Substitutions in a nanobody against a tail protein

The target is a tail protein, possibly a single domain of it. The site is a surface of beta strands and neighbouring loops, where nonpolar side chains lie beside several arginines.

Target sequence: MRKLKEMLVSWDILRNANFSPIFFLQGDYGIGNIKIVLKNLKDFQGNIRAVFCSSNNPTEPYVVEKEIDSTITTNIDIAIPNEILQGFGKVFCRLVLRSSDRGKIVGSIQEVYFHVVEKKDWEFLEPLLPSDEKEYVKDVVDELYEILKNSKNELKEYADQLKDDMQKDIITLEEAQAIIDKYKNQNKE

Starting nanobody sequence: QVQLQESGGGLVQAGGSLRLSCAASGRTYPPELMGWYRQAPGKEREFVATILWFGFAKYADSVKGRFTISRDNAKNTVYLQMNSLKPEDTAVYYCAALEEWGKVDPKDPSIYDYWGQGTQVTVSS

Here is the predicted structure of the unmutated complex.
Amino acid sequence: MRKLKEMLVSWDILRNANFSPIFFLQGDYGIGNIKIVLKNLKDFQGNIRAVFCSSNNPTEPYVVEKEIDSTITTNIDIAIPNEILQGFGKVFCRLVLRSSDRGKIVGSIQEVYFHVVEKKDWEFLEPLLPSDEKEYVKDVVDELYEILKNSKNELKEYADQLKDDMQKDIITLEEAQAIIDKYKNQNKE
Amino acid sequence: QVQLQESGGGLVQAGGSLRLSCAASGRTYPPELMGWYRQAPGKEREFVATILWFGFAKYADSVKGRFTISRDNAKNTVYLQMNSLKPEDTAVYYCAALEEWGKVDPKDPSIYDYWGQGTQVTVSS
Repeated sequence: MRKLKEMLVSWDILRNANFSPIFFLQGDYGIGNIKIVLKNLKDFQGNIRAVFCSSNNPTEPYVVEKEIDSTITTNIDIAIPNEILQGFGKVFCRLVLRSSDRGKIVGSIQEVYFHVVEKKDWEFLEPLLPSDEKEYVKDVVDELYEILKNSKNELKEYADQLKDDMQKDIITLEEAQAIIDKYKNQNKE
Repeated sequence: QVQLQESGGGLVQAGGSLRLSCAASGRTYPPELMGWYRQAPGKEREFVATILWFGFAKYADSVKGRFTISRDNAKNTVYLQMNSLKPEDTAVYYCAALEEWGKVDPKDPSIYDYWGQGTQVTVSS
């Protein structure tokens, strides 16, 4: 069962949102979340409208709305529509914070994005895994991606652990990096 | 109380260029979808181009390659650059905006929340 994946959005309503785009894998279901931390919001009652549009199907928006009351919480979770995760590519997300005060336009807009990796671009790793781990290819891809963000030393440690577990079919640091680099180059658009 | 104001229309010779602008004013944040329609005398209003908030644009077949829609969200303004103009492009050009985009056909003029008053474009031969 796959773990919840969250993109953190730190939204100071007086400035642009601060976020680091993350990668989701095509075909994931029920695990995608945007966690919004609102700052400098004073006594606000209204909602957030999140509009998701995939670059590969841009005329099919998916909308999530959530009521908010800043006197109760300023940490908002927006579930990513599963239909977005069944597509692939860059996903544009427009976050609109709207007043509940009868059509008064007190709005703040932030535009964020994330990526959904096409299935063909990560499932090629399956033949490189031991037969007893091929069913976990998505988890391997997620871990390799997280290791790449941290450092090359961590990627080497993971590769060495895979060697120990497989007893054959050695994945070197260079091979793991080449696989990651191919993947990154396909998503750099 | 959102108001759309078109500008940039006029008379131009065939093969020439014009740039239309549409500024949105009022107490709204930038619309999710904006677009241009045109209406020639005796004809129904026809779709020209639309643009979504992240820049994705769609064009009528009759204007592809000649017209370019763009938007500046900071100025809440949409533009239509019209090149290689033909007499058939003569029409009143209307700006339209849909505040909250959904699963609707952008070519359907009934979906839009706001319309401008129009600006005349006349292309002489």

None of these binders has been made or tested, so all structures and binding effects are predictions. Residues are numbered sequentially along each chain, not by an antibody scheme.

Initially, Tyr29, Pro30 and Glu32 of the binder's CDR1 loop lie around target Arg94 and Ile109. In CDR2, Trp53, Phe54 and Phe56 cover the region around target Phe92 and Pro58, while Glu100 and Trp101 of CDR3 meet target Arg49. Each step alters the template, meaning the best design so far.

Problem 1. Imagine a binder that differs from the template only by F56H. How would its affinity compare?

Solution. Predicted affinity is roughly unchanged, so the template stays. Phe56 rests against target Pro58 and Thr59, whereas the smaller histidine reaches only Pro58. New contacts elsewhere, with target Ile109 and Pro61, may offset the loss.

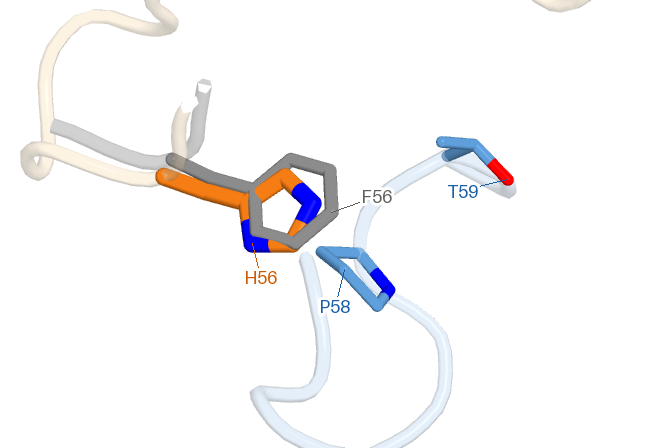
F56H beside target Pro58 and Thr59, with the old side chain gray, the new one orange and target residues blue. Each close-up shows one of several predicted models, with close polar atoms joined by dashes; the text follows the consensus of the predictions, so the two can differ.

Problem 2. If E32D, W53Y and K103D went into the binder, would the complex be more or less stable?

Solution. Far less stable, by prediction, and the template stays. In the template, Glu32 forms salt bridges with target Arg49 and Arg94, Trp53 lies against target Phe92, Cys93, Arg94 and Glu111, and Lys103 in CDR3 only grazes the surface. The variant cannot be placed reliably, and this step does not separate the three effects.

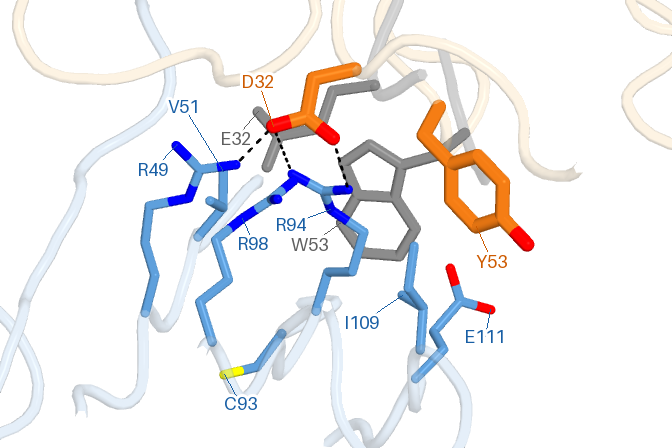
W53Y and E32D among target residues including Arg49, Arg94 and Glu111.

Problem 3. Tighter or looser binding after R27E and P31W?

Solution. Neither, really, in the model, and neither CDR1 substitution is kept. Arg27 has no steady partner, while Glu27 forms a salt bridge with target Lys104. Trp31, like the proline, merely brushes target Arg94. Exposed salt bridges often add little because water competes for the charges, which may apply here.

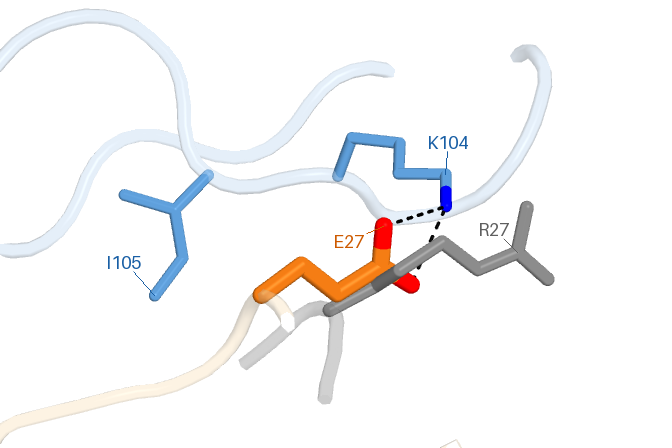
R27E near target Lys104 and Ile105.

Problem 4. With R27Q, W53L and F54R, would the binder hold the target more firmly?

Solution. No, a far weaker hold is predicted, and the template stays. No dependable pose emerges. The substitutions remove two rings from the interface, including that of Phe54, which sits against target Cys53, Pro58 and Phe92. Arginine probably suits that nonpolar patch poorly, although its share of the loss is unknown.

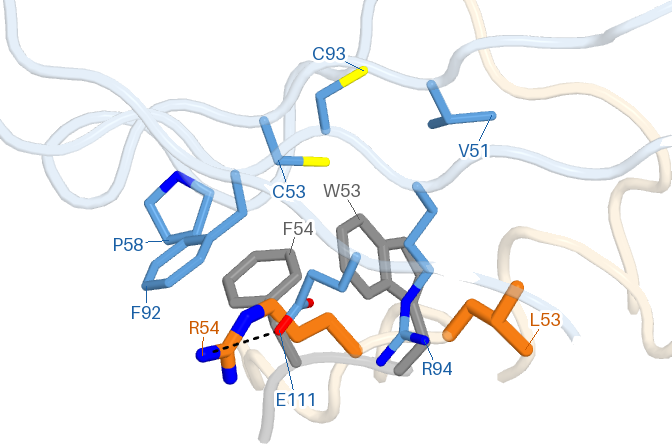
F54R and W53L with target Cys53, Pro58, Phe92 and their neighbours.

Problem 5. Is the variant with E32D, F56H and W101Y predicted to be the better binder?

Solution. Yes, predicted better, and it becomes the template. The shorter Asp32 keeps the salt bridge to target Arg94 but loses the one to Arg49, and His56 touches only target Pro58. Tyr101 preserves the backbone hydrogen bond to target Arg49 and the contact with Pro61, while trading Thr59 for Cys53. Its smaller ring may fit better, but this step alone cannot assign credit.

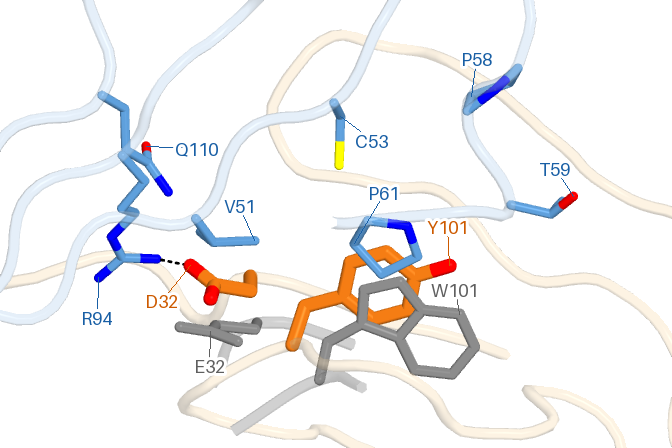
W101Y and E32D with target residues including Cys53, Pro61 and Arg94.

Problem 6. How would binding shift if the binder took on W53T, F54L and Y101V?

Solution. It is expected to weaken greatly, so the template stays. The three original rings together cover target Val51, Cys53, Pro58, Pro61 and Phe92. With smaller side chains the model finds no convincing arrangement, plausibly because too much of that nonpolar surface is left uncovered.

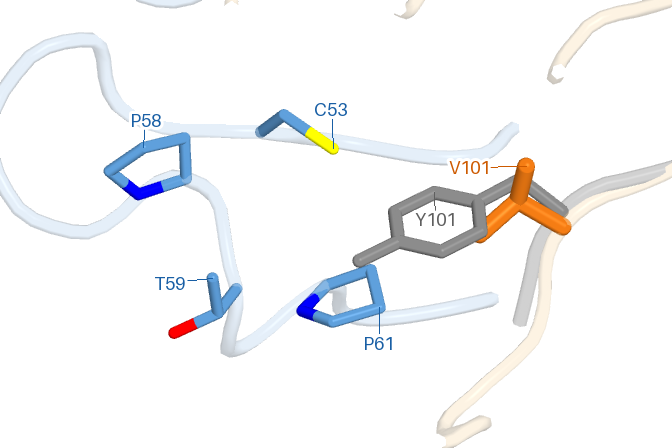
Y101V laid onto the template's pose, near target Cys53, Pro58, Thr59 and Pro61.

Problem 7. Suppose the only difference from the template is W53M. How would affinity compare?

Solution. Predicted affinity is far lower, and Trp53 stays. Its side chain spans target Val51, Cys53, Phe92, Arg94 and Gln110, whereas the methionine variant has no trustworthy placement. Methionine is nonpolar but thin and flexible, which suggests that hydrophobicity alone is insufficient here.

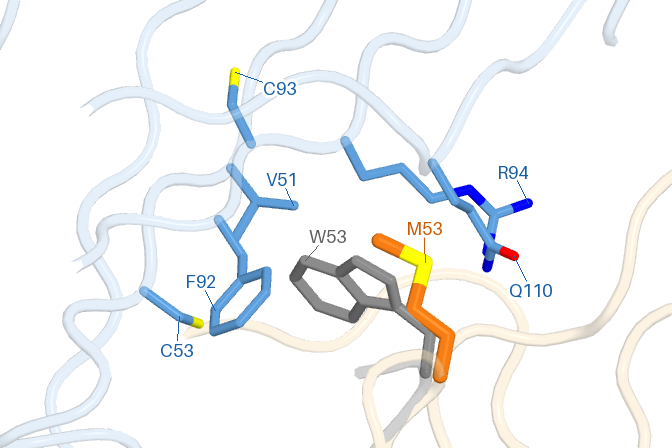
W53M laid onto the template's pose, near target Val51, Phe92 and Arg94.

Problem 8. If W53Y alone went in, would the complex be more or less stable?

Solution. The modelled complex is far less stable, and the template is unchanged. The pose is too uncertain to give contacts. Tyrosine is aromatic, but its single ring probably cannot cover the target strands from Val51 to Arg94 as tryptophan does. This substitution could also account for the result of step 2.

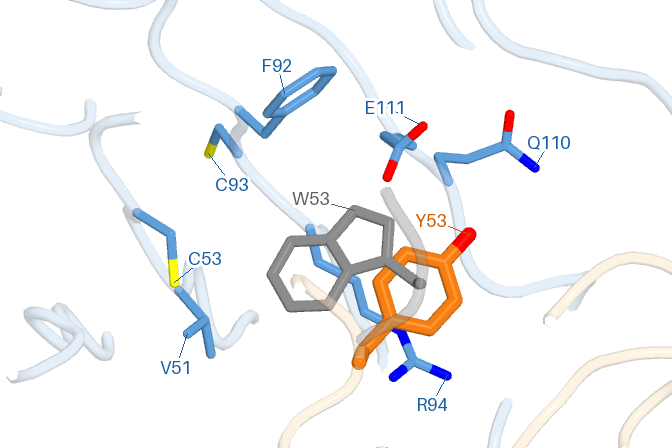
W53Y with target Val51, Cys53, Phe92, Arg94 and nearby residues.

Problem 9. Tighter or looser binding after P31V and Y101L?

Solution. Looser, by prediction, so both are dropped. Binder position 31 hardly touches the target with either residue. Leu101 keeps the backbone bond to target Arg49 and the packing on Pro61, but misses Cys53. The absent ring is a plausible cause, though binder contacts with target Ser108 and Gln110 also disappear.

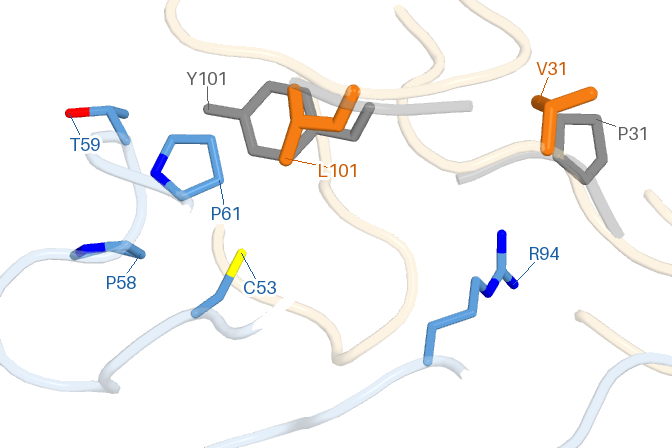
Y101L and P31V with target residues including Cys53, Pro61 and Arg94.

Problem 10. Would P30S make the binder hold on more firmly?

Solution. Yes, a firmer hold is predicted, and Ser30 joins the template. Pro30 bonds to target Arg94 through its backbone and leans on Gln110. Serine gives up that packing but keeps the bond and adds another to Arg94 through its hydroxyl. Binder Pro31 also gains a backbone bond to Arg94, and Asp32 bridges to target Arg49. This richer polar network probably explains the gain.

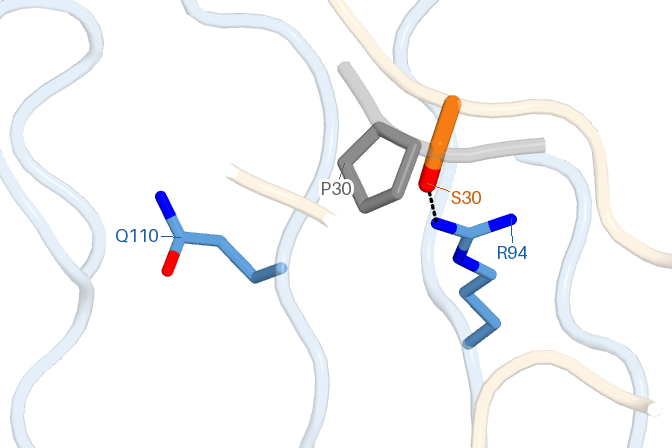
P30S beside target Arg94 and Gln110.

Problem 11. Is the variant with Y29L and S30T predicted to be the better binder?

Solution. No, predicted worse, and the template stays. Tyr29 lies on target Ile109, while leucine meets Arg94 and Ile105 instead. Thr30 touches target Gln110 and retains the backbone bond to Arg94, but loses the side-chain bond despite having a hydroxyl. Either substitution could be responsible.

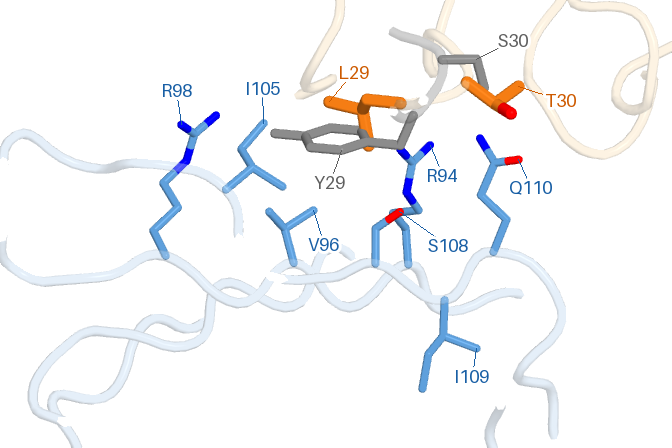
Y29L and S30T with target Arg94, Ile105, Ile109, Gln110 and their neighbours.

Problem 12. How would binding shift with W53F?

Solution. It is predicted to weaken sharply, so Trp53 remains. Tryptophan here contacts target Val51, Cys53, Phe92, Cys93, Arg94 and Glu111, while the variant finds no reliable binding mode. Since phenylalanine fares like tyrosine, the trouble is probably the loss of the broad indole rather than the addition of a hydroxyl.

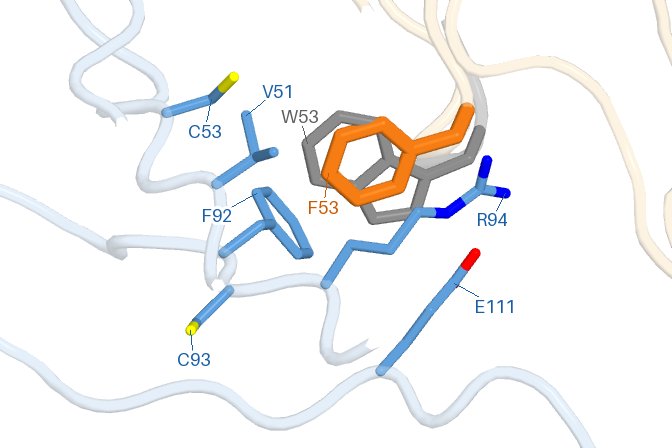
W53F among target residues including Val51, Phe92, Arg94 and Glu111.

Problem 13. Imagine the template with K58L and K107R. How would its affinity compare?

Solution. Predicted affinity is higher, and this becomes the template. Neither lysine has a lasting target contact, nor does Arg107 in CDR3, but Leu58 in CDR2 settles against target Thr59. Binder Leu52 now meets target Pro58, and Tyr101 hydrogen-bonds to the Thr59 backbone. Closer packing on this loop makes leucine the likelier contributor, although it is not tried alone.

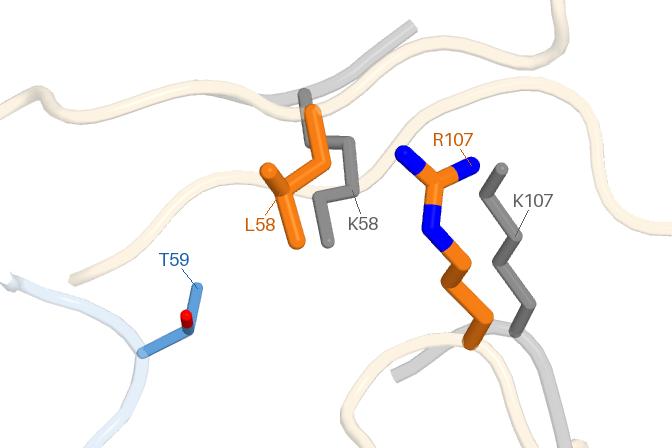
K58L and K107R, with target Thr59.

Problem 14. If S30R went into the binder, would the complex be more or less stable?

Solution. Less stable, as computed, and Ser30 stays. Arginine keeps the backbone bond to target Arg94 but loses the bond made by serine's hydroxyl. It also brings a positive charge near that arginine, which may add to the cost.

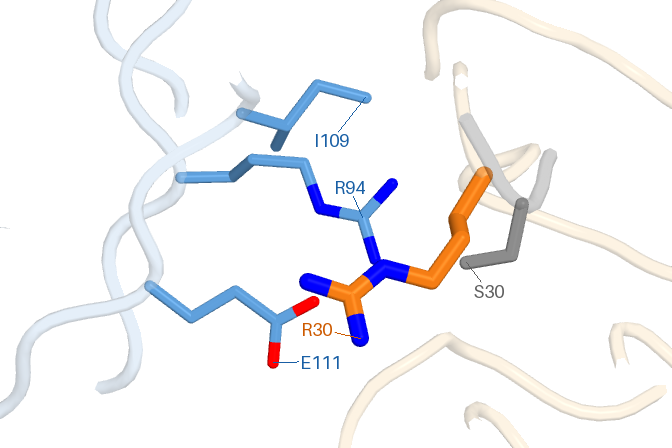
S30R near target Arg94, Ile109 and Glu111.

Problem 15. Tighter or looser binding after Y101W?

Solution. Looser in the model, so Tyr101 stays. Tryptophan keeps the backbone bond to target Arg49 and rests on Thr59 and Pro61, but loses the Cys53 contact and the bond to the Thr59 backbone. Binder Leu52 and Trp53 also lose packing, suggesting that the bulkier ring disturbs its neighbours. This reversal supports a role for tyrosine in step 5.

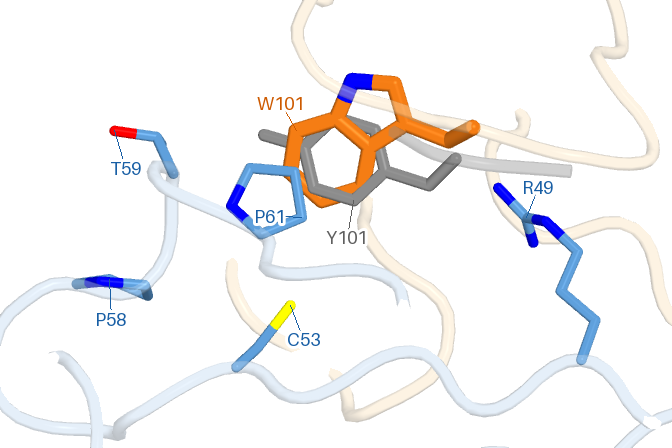
Y101W with target Arg49, Cys53, Pro58, Thr59 and Pro61.

Problem 16. With D32G, Y101F and K103R, would the binder grip the target more firmly?

Solution. No, less firmly by prediction, and none is kept. Gly32 cannot form the salt bridge to target Arg94. Phe101 still touches target Cys53 and Pro61, but lacks the hydroxyl that bonds to Thr59 and also loses the backbone bond to Arg49. Lys103 lies against target Tyr62, whereas arginine only skims Pro61. New contacts from binder Glu99 and Glu100 apparently do not compensate, and no single cause is isolated.

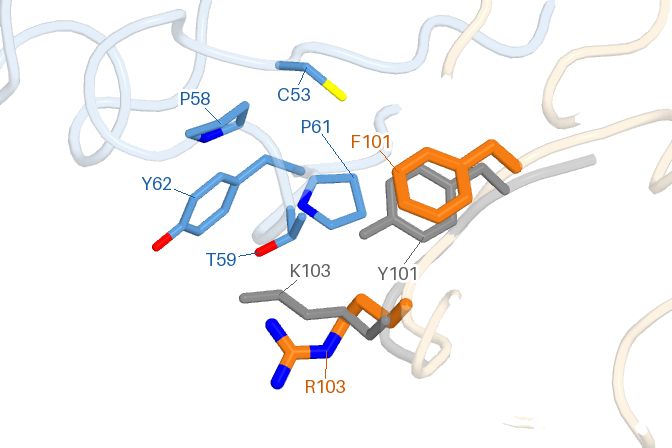
Y101F and K103R with target residues including Cys53, Thr59, Pro61 and Tyr62.

Problem 17. Is the H56F variant predicted to be the better binder?

Solution. No, predicted comparable, and His56 stays. Phenylalanine adds target Thr59 to the existing Pro58 contact, but binder Leu52 leaves Pro58 and Tyr101 loses its bond to Thr59. These changes may cancel. As in step 1, either ring serves.

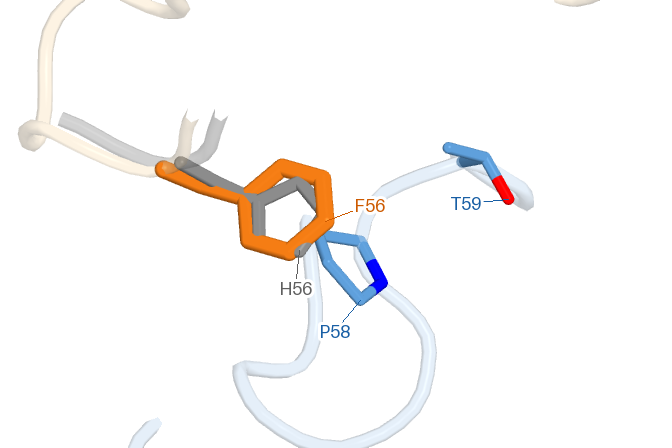
H56F beside target Pro58 and Thr59.

The best design is the template from step 13, carrying P30S, E32D, F56H, K58L, W101Y and K107R. It is predicted to bind far better than the starting nanobody, and its interface is modelled with confidence.

Final sequence: QVQLQESGGGLVQAGGSLRLSCAASGRTYSPDLMGWYRQAPGKEREFVATILWFGHALYADSVKGRFTISRDNAKNTVYLQMNSLKPEDTAVYYCAALEEYGKVDPRDPSIYDYWGQGTQVTVSS

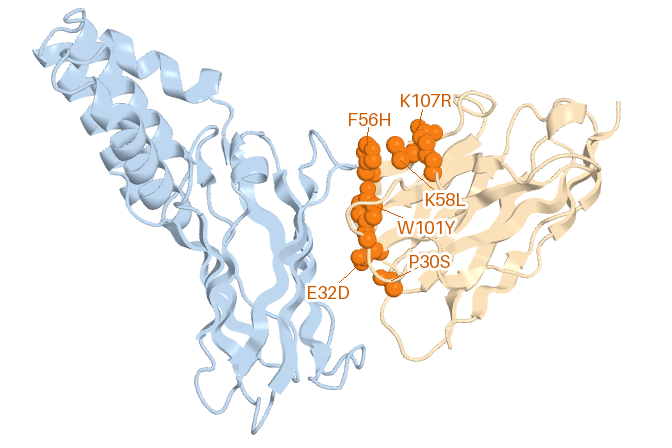
The final complex, with the target pale blue, the binder pale orange and side chains that differ from the start as orange spheres.

Above all, the predictions favor tryptophan at binder position 53, spread over the target strands around Val51, Phe92 and Arg94. Methionine, tyrosine and phenylalanine each bring a large predicted loss there. Binder Phe54 extends this nonpolar contact, though its contribution is never isolated. At binder position 101 they favor tyrosine, whose ring meets target Cys53 and Pro61 while its hydroxyl reaches the Thr59 backbone.

Around this core, the predictions favor serine at binder position 30 to hydrogen-bond with target Arg94. With less certainty, because the evidence comes from combined substitutions, they favor an acid at binder position 32, tyrosine at 29 and leucine at 58. Position 56 accepts histidine or phenylalanine, and positions 27 and 31 appear tolerant. The changes to avoid are replacing Trp53, stripping rings from the core, enlarging Tyr101 to tryptophan and putting arginine at position 30, next to the target's own Arg94.